The target, a putative quinol monooxygenase from Actinomycetes, has this sequence: MPDPSRDGRPRTDGTSPKATFVSINQMQPKDGQRDQLIALLTEFAVSIHAEPGCTHYSVHQAPDETGPLTIIQAYSSVEAFDEHAVWMRPNVPRLAALLAAPLRPPVLYESVPLSGNPKESLRPGPA

The starting design is a 79-residue minibinder: MKFELGRDNYDKILEKISEKDKEALEVIEEFIENSDFDNKSSDELYDEFLEYLKEMGMDEDRAFEVKWDFEILIQRKKQ

A model of the two together, with the target as the first chain:
Amino acid sequence: MPDPSRDGRPRTDGTSPKATFVSINQMQPKDGQRDQLIALLTEFAVSIHAEPGCTHYSVHQAPDETGPLTIIQAYSSVEAFDEHAVWMRPNVPRLAALLAAPLRPPVLYESVPLSGNPKESLRPGPA
Amino acid sequence: MKFELGRDNYDKILEKISEKDKEALEVIEEFIENSDFDNKSSDELYDEFLEYLKEMGMDEDRAFEVKWDFEILIQRKKQ
Repeated sequence: MPDPSRDGRPRTDGTSPKATFVSINQMQPKDGQRDQLIALLTEFAVSIHAEPGCTHYSVHQAPDETGPLTIIQAYSSVEAFDEHAVWMRPNVPRLAALLAAPLRPPVLYESVPLSGNPKESLRPGPA
Repeated sequence: MKFELGRDNYDKILEKISEKDKEALEVIEEFIENSDFDNKSSDELYDEFLEYLKEMGMDEDRAFEVKWDFEILIQRKKQ
């Protein structure tokens, strides 16, 4: 007897999400050094995007161009992030010289997989 | 295996540092051997290490590089 199964969708675990690691760092430039800091972070971009495990690199600031820069990086593994940290080492003195506050080790986050239907249109529309 | 995250990568990053800068690792290891490591916070260790480098007369740019390596290792060791 044929069954009236409507849910023919198999539950396969072959698509287990891979861990992703995100580094978030904030850097307050010294007065008058904001453009130099942006230029230095731009200089890094070619090398950082070329790293085999890097999946994201971006730099952000408030629209009024005040306050810290926020740097967001993503890596496919902790090992890939560690290779980046070692690569970064000779650039630390130049970077630190542009900052008003001490350079801190970046905080590393593990991405939490989000499954299900993405309802990402929660942003307010035009008034 | 207990945890499959990058927590077991301490030996790998230690090796990468050694390949790039053996002297930095030697300075870091000497400091740790002579410190009360287990009874101090990360912030206390960071401050003491910077003073240790200054007492050695290390060039300021060089000290920033060595301190960067130290901070990464402390982060991994405290995890």

The site spans a helical stretch of the target from Val78 to Ala96, a loop from Pro102 to Pro106, and strand residues Phe21 and Leu108 to Glu110. All structures and outcomes here are computed predictions, untested by experiment. Each mutant is compared with the parent sequence, the best design so far. Mutations are always in the binder, and the partners they touch are in the target.

The starting design has no reliable placement on the target, and so no contacts to read. What happens with Ser42Asp in helix 3 and Ile72His in helix 4? The mutant scores above the start and becomes the parent sequence. His72 hydrogen-bonds to target Asp82 and rests against it and Ala85, while Asp42 finds no lasting partner. A polar ring probably suits that carboxylate better than isoleucine, though the two mutations are not separated.

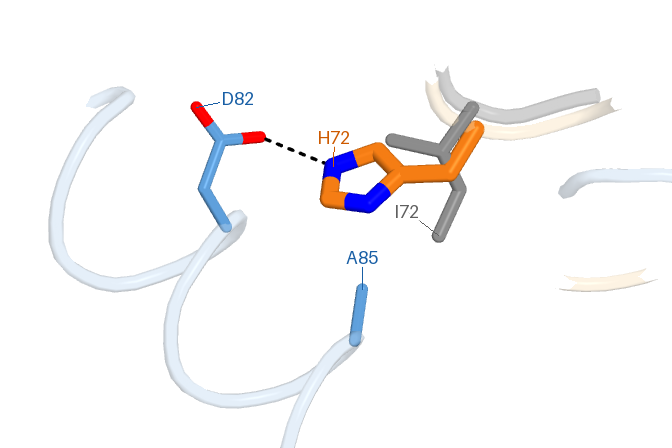
Ile72His beside Asp82 and Ala85, with the old side chain gray, the new one orange and target residues blue. Here and below, any dashes link polar atoms that lie close in one sampled model; only those that persist from model to model count as bonds in the text.

In helix 4, Lys67 hydrogen-bonds to the target's Leu103 backbone near the like-charged Arg104, Leu73 has no regular partner, and Arg76 forms a salt bridge with Asp82. How do Lys67Tyr, Leu73Ala and Arg76Tyr fare? They are predicted to be helpful, and all are kept. Tyr67 retains the backbone bond and adds one to Arg104, Tyr76 lies against Val78 and hydrogen-bonds to Asp82, and Ala73 stays uninvolved. Binder Leu50 and Glu71 also gain loop contacts. Less repulsion and more buried surface may both contribute.

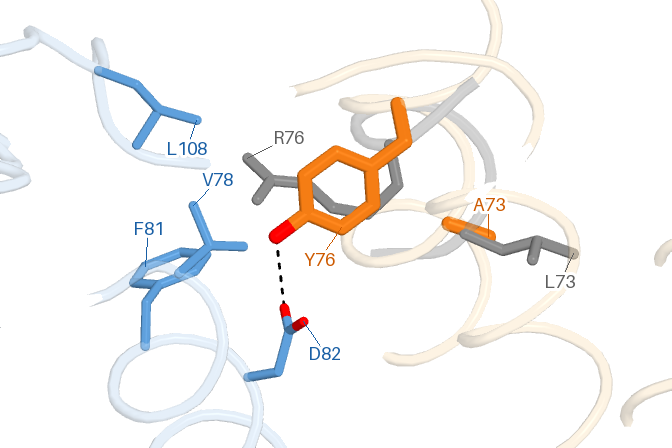
Arg76Tyr and Leu73Ala, with target Val78, Phe81, Asp82 and Leu108.

Ala24 in helix 2 grazes target Arg89. Trp68 in helix 4 nestles among Ala85, Met88, Arg89, Val92 and Leu103, hydrogen-bonding to the Ala85 backbone. What do Ala24Gln and Trp68Thr do? The mutant scores far below the parent sequence and has no dependable placement. Threonine is probably too small to fill the tryptophan's space, although Gln24 may share the blame.

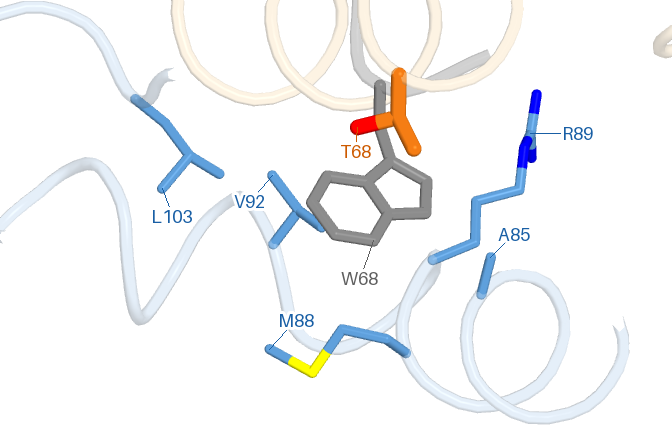
Trp68Thr overlaid on the earlier pose, among target Ala85, Met88, Arg89, Val92 and Leu103.

What about Lys2Asn, at a loop residue touching target Glu110, with Tyr76Val, at the ring contacting Val78 and Asp82? This pair is predicted to be very harmful, and the binder's position becomes uncertain. Valine has neither the tyrosine's reach nor its hydroxyl, a plausible cause.

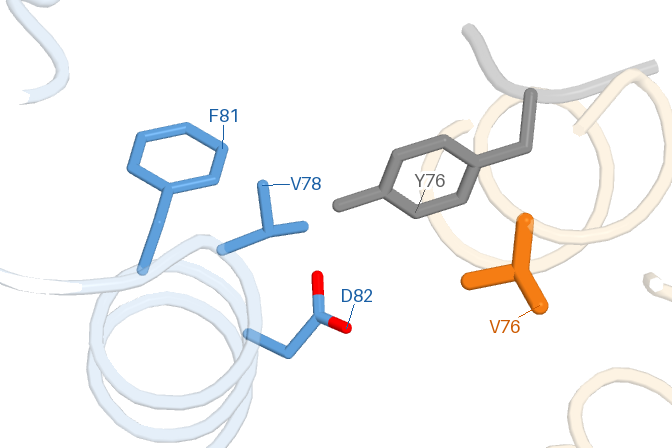
Tyr76Val near target Val78, Phe81 and Asp82.

Ala24 brushes target Arg89, while in helix 4 Glu71 lies against Arg104 and Pro105, and Gln75 against Phe81. Where do Ala24Val, Glu71Tyr and Gln75Ile leave the design? It scores far below the parent sequence. The binder shifts: Tyr71 meets Pro105 and Pro106, Ile75 meets Leu108, and Val24 still just reaches Arg89. Binder Tyr67 loses its bond to Arg104, and binder Lys20 leaves Val86. The bulky ring may be displacing the helix.

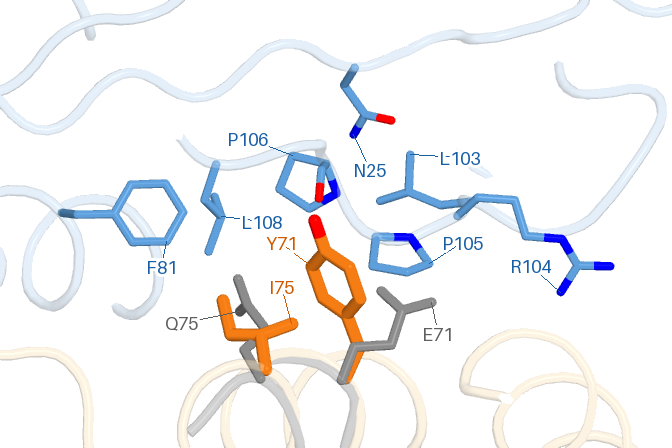
Glu71Tyr and Gln75Ile, with target Phe81, Arg104, Pro105, Pro106 and Leu108.

Loop residue Asp21 pairs with target Arg89, Phe64 in helix 4 covers Pro93 and Ala96, and Tyr76 contacts Val78 and Asp82. How does a mutant with Asp21Gln, Phe64Trp and Tyr76His compare? It scores below the parent sequence. Trp64 reaches Pro102 as well, and binder His72 and Gln75 gain contacts. However, Gln21 touches Arg89 without a salt bridge, and His76 bonds to Asp82 but misses Val78. The losses seem to outweigh the gains.

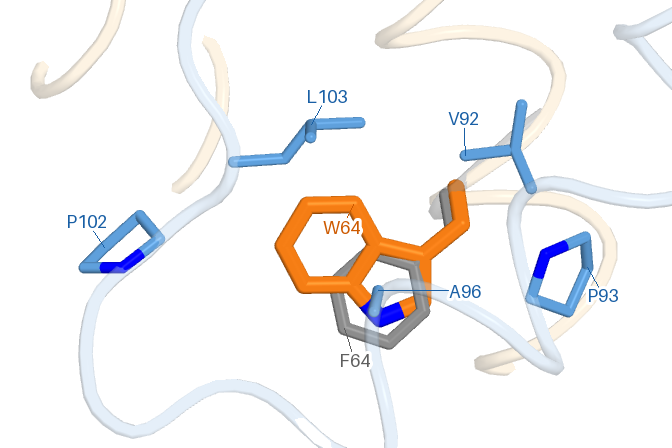
Phe64Trp near target Pro93, Ala96 and Pro102.

Glu65 in helix 4 forms a salt bridge with target Arg89 and touches Pro93. What follows from Glu65His together with Tyr76Gln, which replaces the ring beside Val78 and Asp82? The predicted harm is large, with no clear docking position left. Losing the negative charge, the aromatic surface or both could account for it.

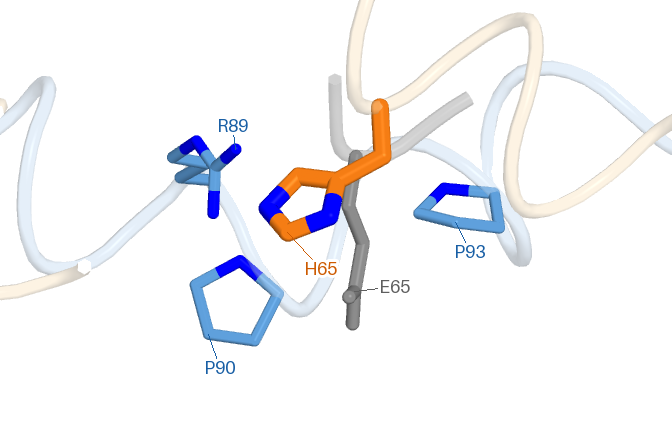
Glu65His beside target Arg89, Pro90 and Pro93.

Asp69 in helix 4 also pairs with target Arg89, and Glu71 sits against Arg104 and Pro105. What is the effect of Asp69Lys and Glu71Val? The mutant scores far below the parent sequence and cannot be placed reliably. Lysine brings a positive charge to the arginine, so repulsion is a likely factor. Valine's share is unknown.

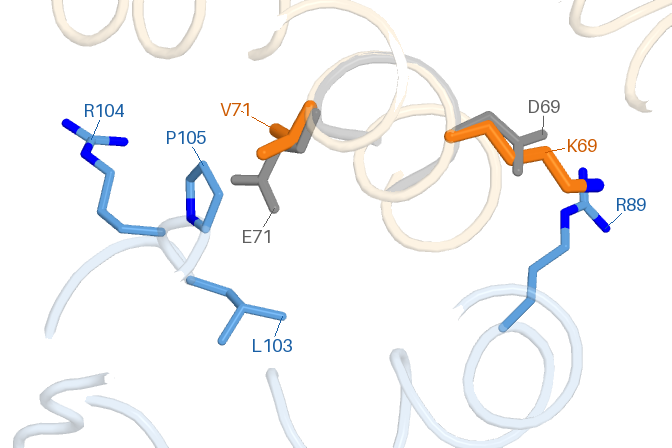
Glu71Val and Asp69Lys overlaid on the earlier pose, with target Arg89, Arg104 and Pro105.

Ile13 in helix 1 leans on target Asp82, while Glu65 and Asp69 both engage Arg89. How does the design respond to Ile13Lys, Glu65Pro and Asp69Gly? These mutations are predicted to be strongly harmful, leaving no defined complex. Both acids are gone, and proline and glycine tend to destabilize helices, so the fold itself may suffer.

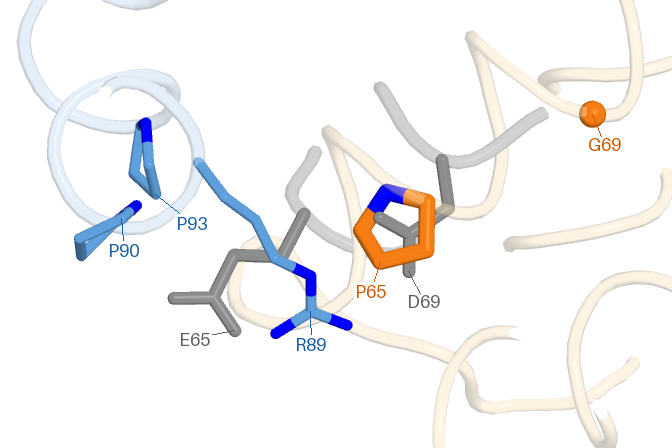
Glu65Pro and Asp69Gly overlaid on the earlier pose, near target Arg89, Pro90 and Pro93.

Leu50 in helix 3 touches target Pro102, and Phe64 covers Pro93 and Ala96. What comes of Leu50Ala with Phe64Leu? The result scores below the parent sequence. Leu64 keeps both partners, but Ala50 falls short of Pro102, and binder Tyr67 loses its hydrogen bonds to Leu103 and Arg104. Leu50 may help hold the binder against this loop.

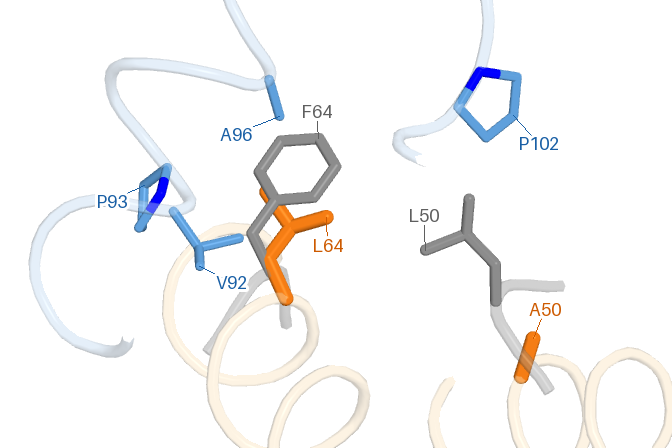
Phe64Leu and Leu50Ala, with target Pro93, Ala96 and Pro102.

Loop residue Phe3 contacts the target's Phe21, Val78 and Glu110. Glu65 pairs with Arg89, and Gln75 touches Phe81. What does the combination of Phe3Arg, Glu65Phe and Gln75Leu give? It scores far below the parent sequence, without a settled position. Putting a charge on a largely nonpolar patch and taking one away from Arg89 are both plausible causes.

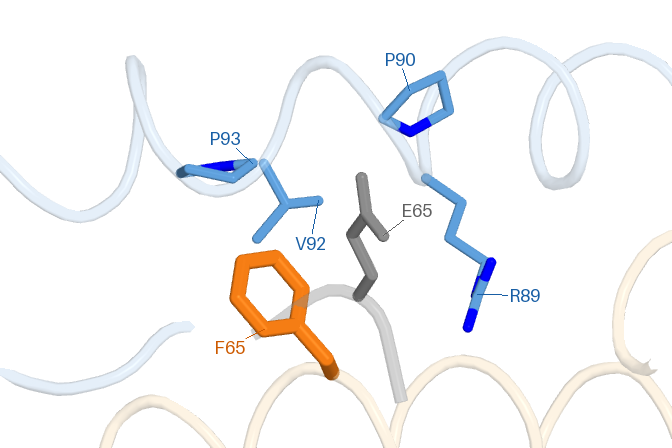
Glu65Phe near target Arg89, Val92 and Pro93.

Phe3Tyr adds a hydroxyl to the ring beside target Phe21, Val78 and Glu110, and Asp61Glu lengthens a helix 4 acid touching Pro93. How do they fare? They are predicted to be harmful. Glu61 keeps its partner, but Tyr3 retains only Phe21, suggesting that the hydroxyl fits poorly there.

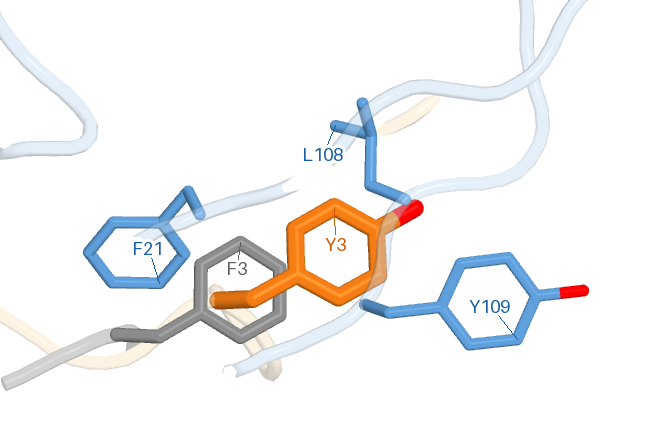
Phe3Tyr with the old binder overlaid on the new pose, near target Phe21, Leu108 and Tyr109.

Asp21 pairs with target Arg89, Leu50 touches Pro102, and Arg62 in helix 4 sits near the like-charged Arg89. What happens with Asp21Glu, Leu50Ile and Arg62Glu? The mutant scores far below the parent sequence, and its placement is no longer trustworthy. The contacts do not explain this, since the charges look favorable. Side-chain shape or the binder's own stability may matter.

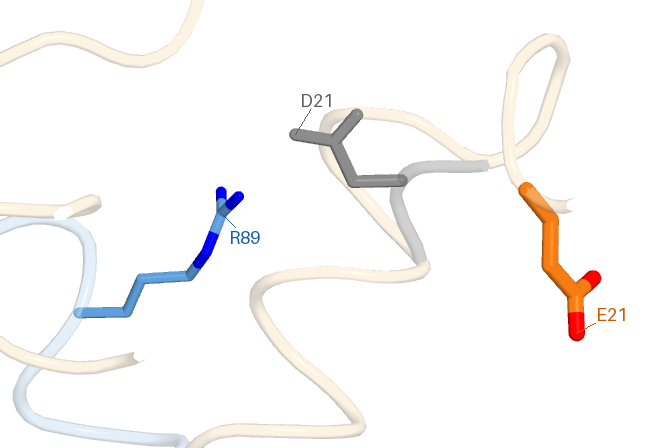
Asp21Glu overlaid on the earlier pose, beside target Arg89.

Suppose Phe3Arg, at the ring touching target Phe21, Val78 and Glu110, comes with Asp69Met, at an acid paired with Arg89. What then? The pair is predicted to be very harmful, and no convincing complex forms. Methionine cannot make the salt bridge, and arginine probably substitutes poorly for the nonpolar ring.

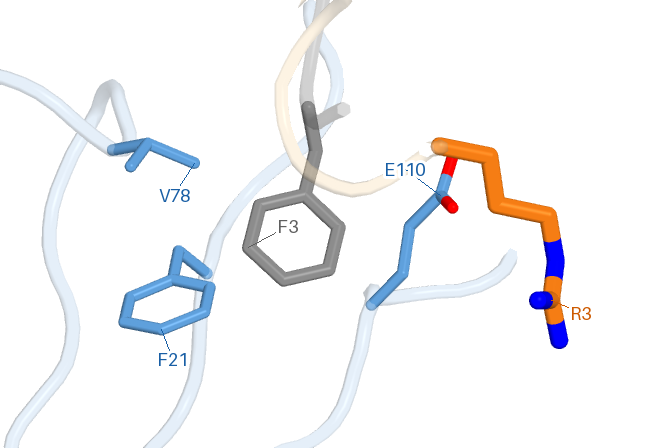
Phe3Arg overlaid on the earlier pose, with target Phe21, Val78 and Glu110.

Asn9 in helix 1 has no consistent partner, and Glu71 lies against target Arg104 and Pro105. Where do Asn9Gln and Glu71Ile lead? This mutant scores above the parent sequence and replaces it. The longer Gln9 reaches Val78 and hydrogen-bonds to Asp82, while Ile71 keeps the old partners and adds Leu103. Glu71 made no salt bridge, so its charge may have been dispensable. Either mutation could supply the gain.

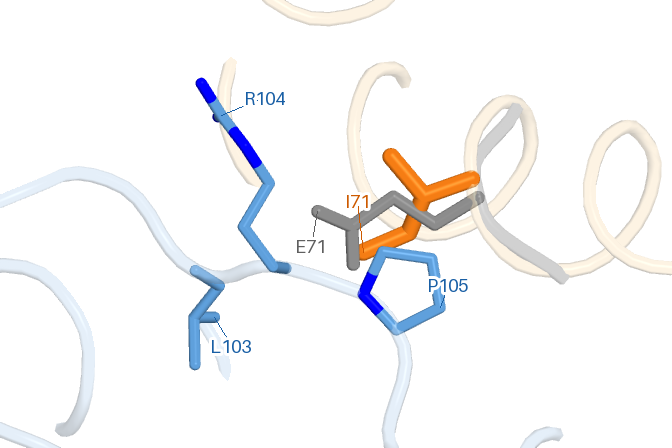
Glu71Ile against target Leu103, Arg104 and Pro105.

Ala24 skims target Arg89, and Asp69 forms a salt bridge with it. How do Ala24Leu and Asp69Asn compare? They score far below the parent sequence. Leu24 now presses against Arg89, but Asn69 offers only a hydrogen bond. Binder His72 trades Asp82 for Phe81, and binder Lys12 pairs with Glu79. Asparagine is close to aspartate in shape, which points to the charge, though crowding by Leu24 is also possible.

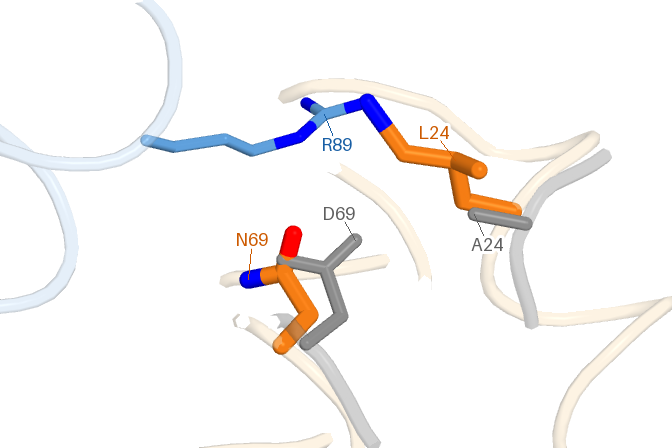
Asp69Asn and Ala24Leu around target Arg89.

What results from Asp21Tyr, at another acid paired with target Arg89, and Tyr76Val, at the ring contacting Val78 and Asp82? The predicted harm is large. Neither new residue holds on to the target, the binder moves, and its Gln9 and His72 lose their bonds to Asp82. The original residues may steady the neighboring contacts too.

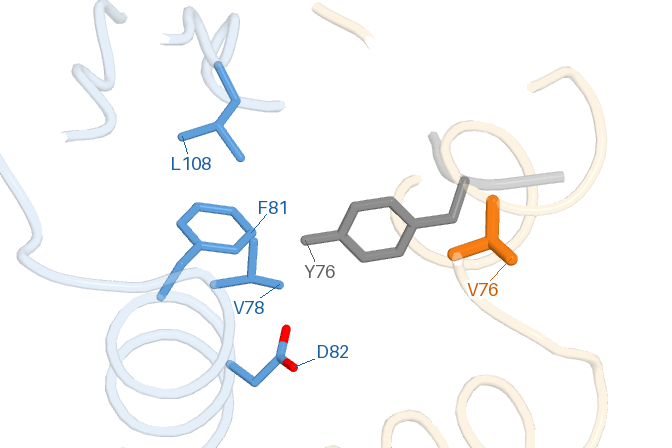
Tyr76Val, with target Val78, Phe81, Asp82 and Leu108.

Loop residue Leu5 makes glancing contact with target Val78, and Phe64 covers Pro93 and Ala96. What do Leu5Gln and Phe64Leu do together? They are predicted to be helpful, and both are kept. Gln5 has no stable partner and Leu64 touches the same residues as before, so the contacts leave the gain unexplained. The earlier setback with Phe64Leu now looks more likely to reflect Leu50Ala.

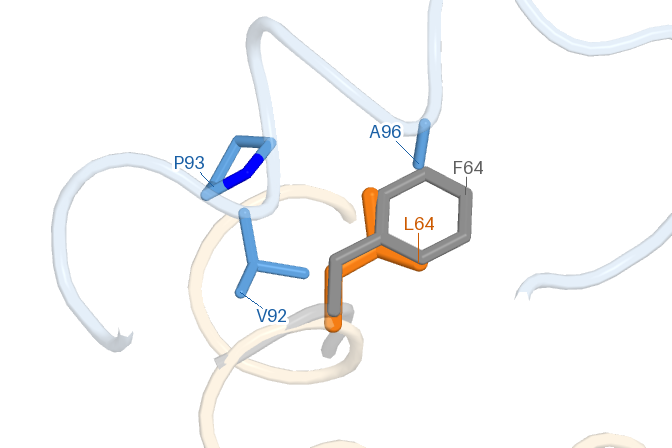
Phe64Leu beside target Val92, Pro93 and Ala96.

That mutant is the best overall. It scores far above the start and has a confidently predicted interface: MKFEQGRDQYDKILEKISEKDKEALEVIEEFIENSDFDNKSDDELYDEFLEYLKEMGMDEDRALEVYWDFIHAIQYKKQ

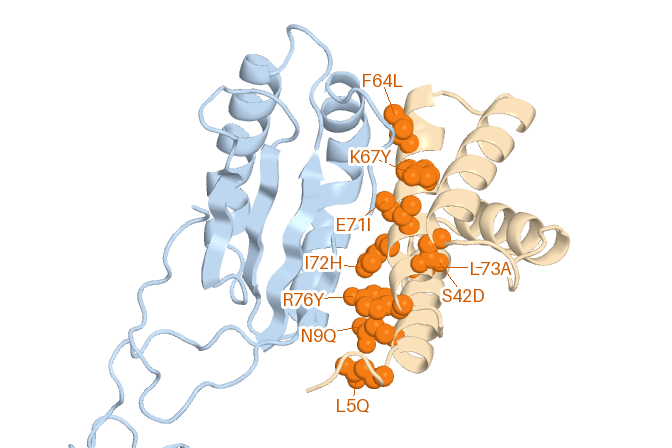
The final complex, with the target pale blue, the binder pale orange and side chains that differ from the start as orange spheres.

Because mutations always came in groups, the lessons for individual positions are inferences. The predictions favor a binder whose helix 4 carries most of the interface, with Trp68 filling the space between the target's helical stretch and Leu103. They favor acids around target Arg89, namely binder Asp21, Glu65 and Asp69. At target Asp82, they favor hydrogen-bond donors: binder Gln9, His72 and Tyr76, whose ring also covers Val78.

Along the target's Pro102 to Pro105 loop, the preferred binder residues are the nonpolar Leu50 and Ile71 and the hydrogen-bonding Tyr67, with Asp43 and Asp47 pairing with Arg104. Binder Leu64 suffices over Pro93 and Ala96, and binder Phe3 suits the strand surface at the target's Phe21.

The predictions argue against neutralizing or reversing the acids around Arg89, shrinking the binder's Leu50, Trp68 or Tyr76, enlarging its Ala24, making its Phe3 more polar, or putting proline and glycine into helix 4.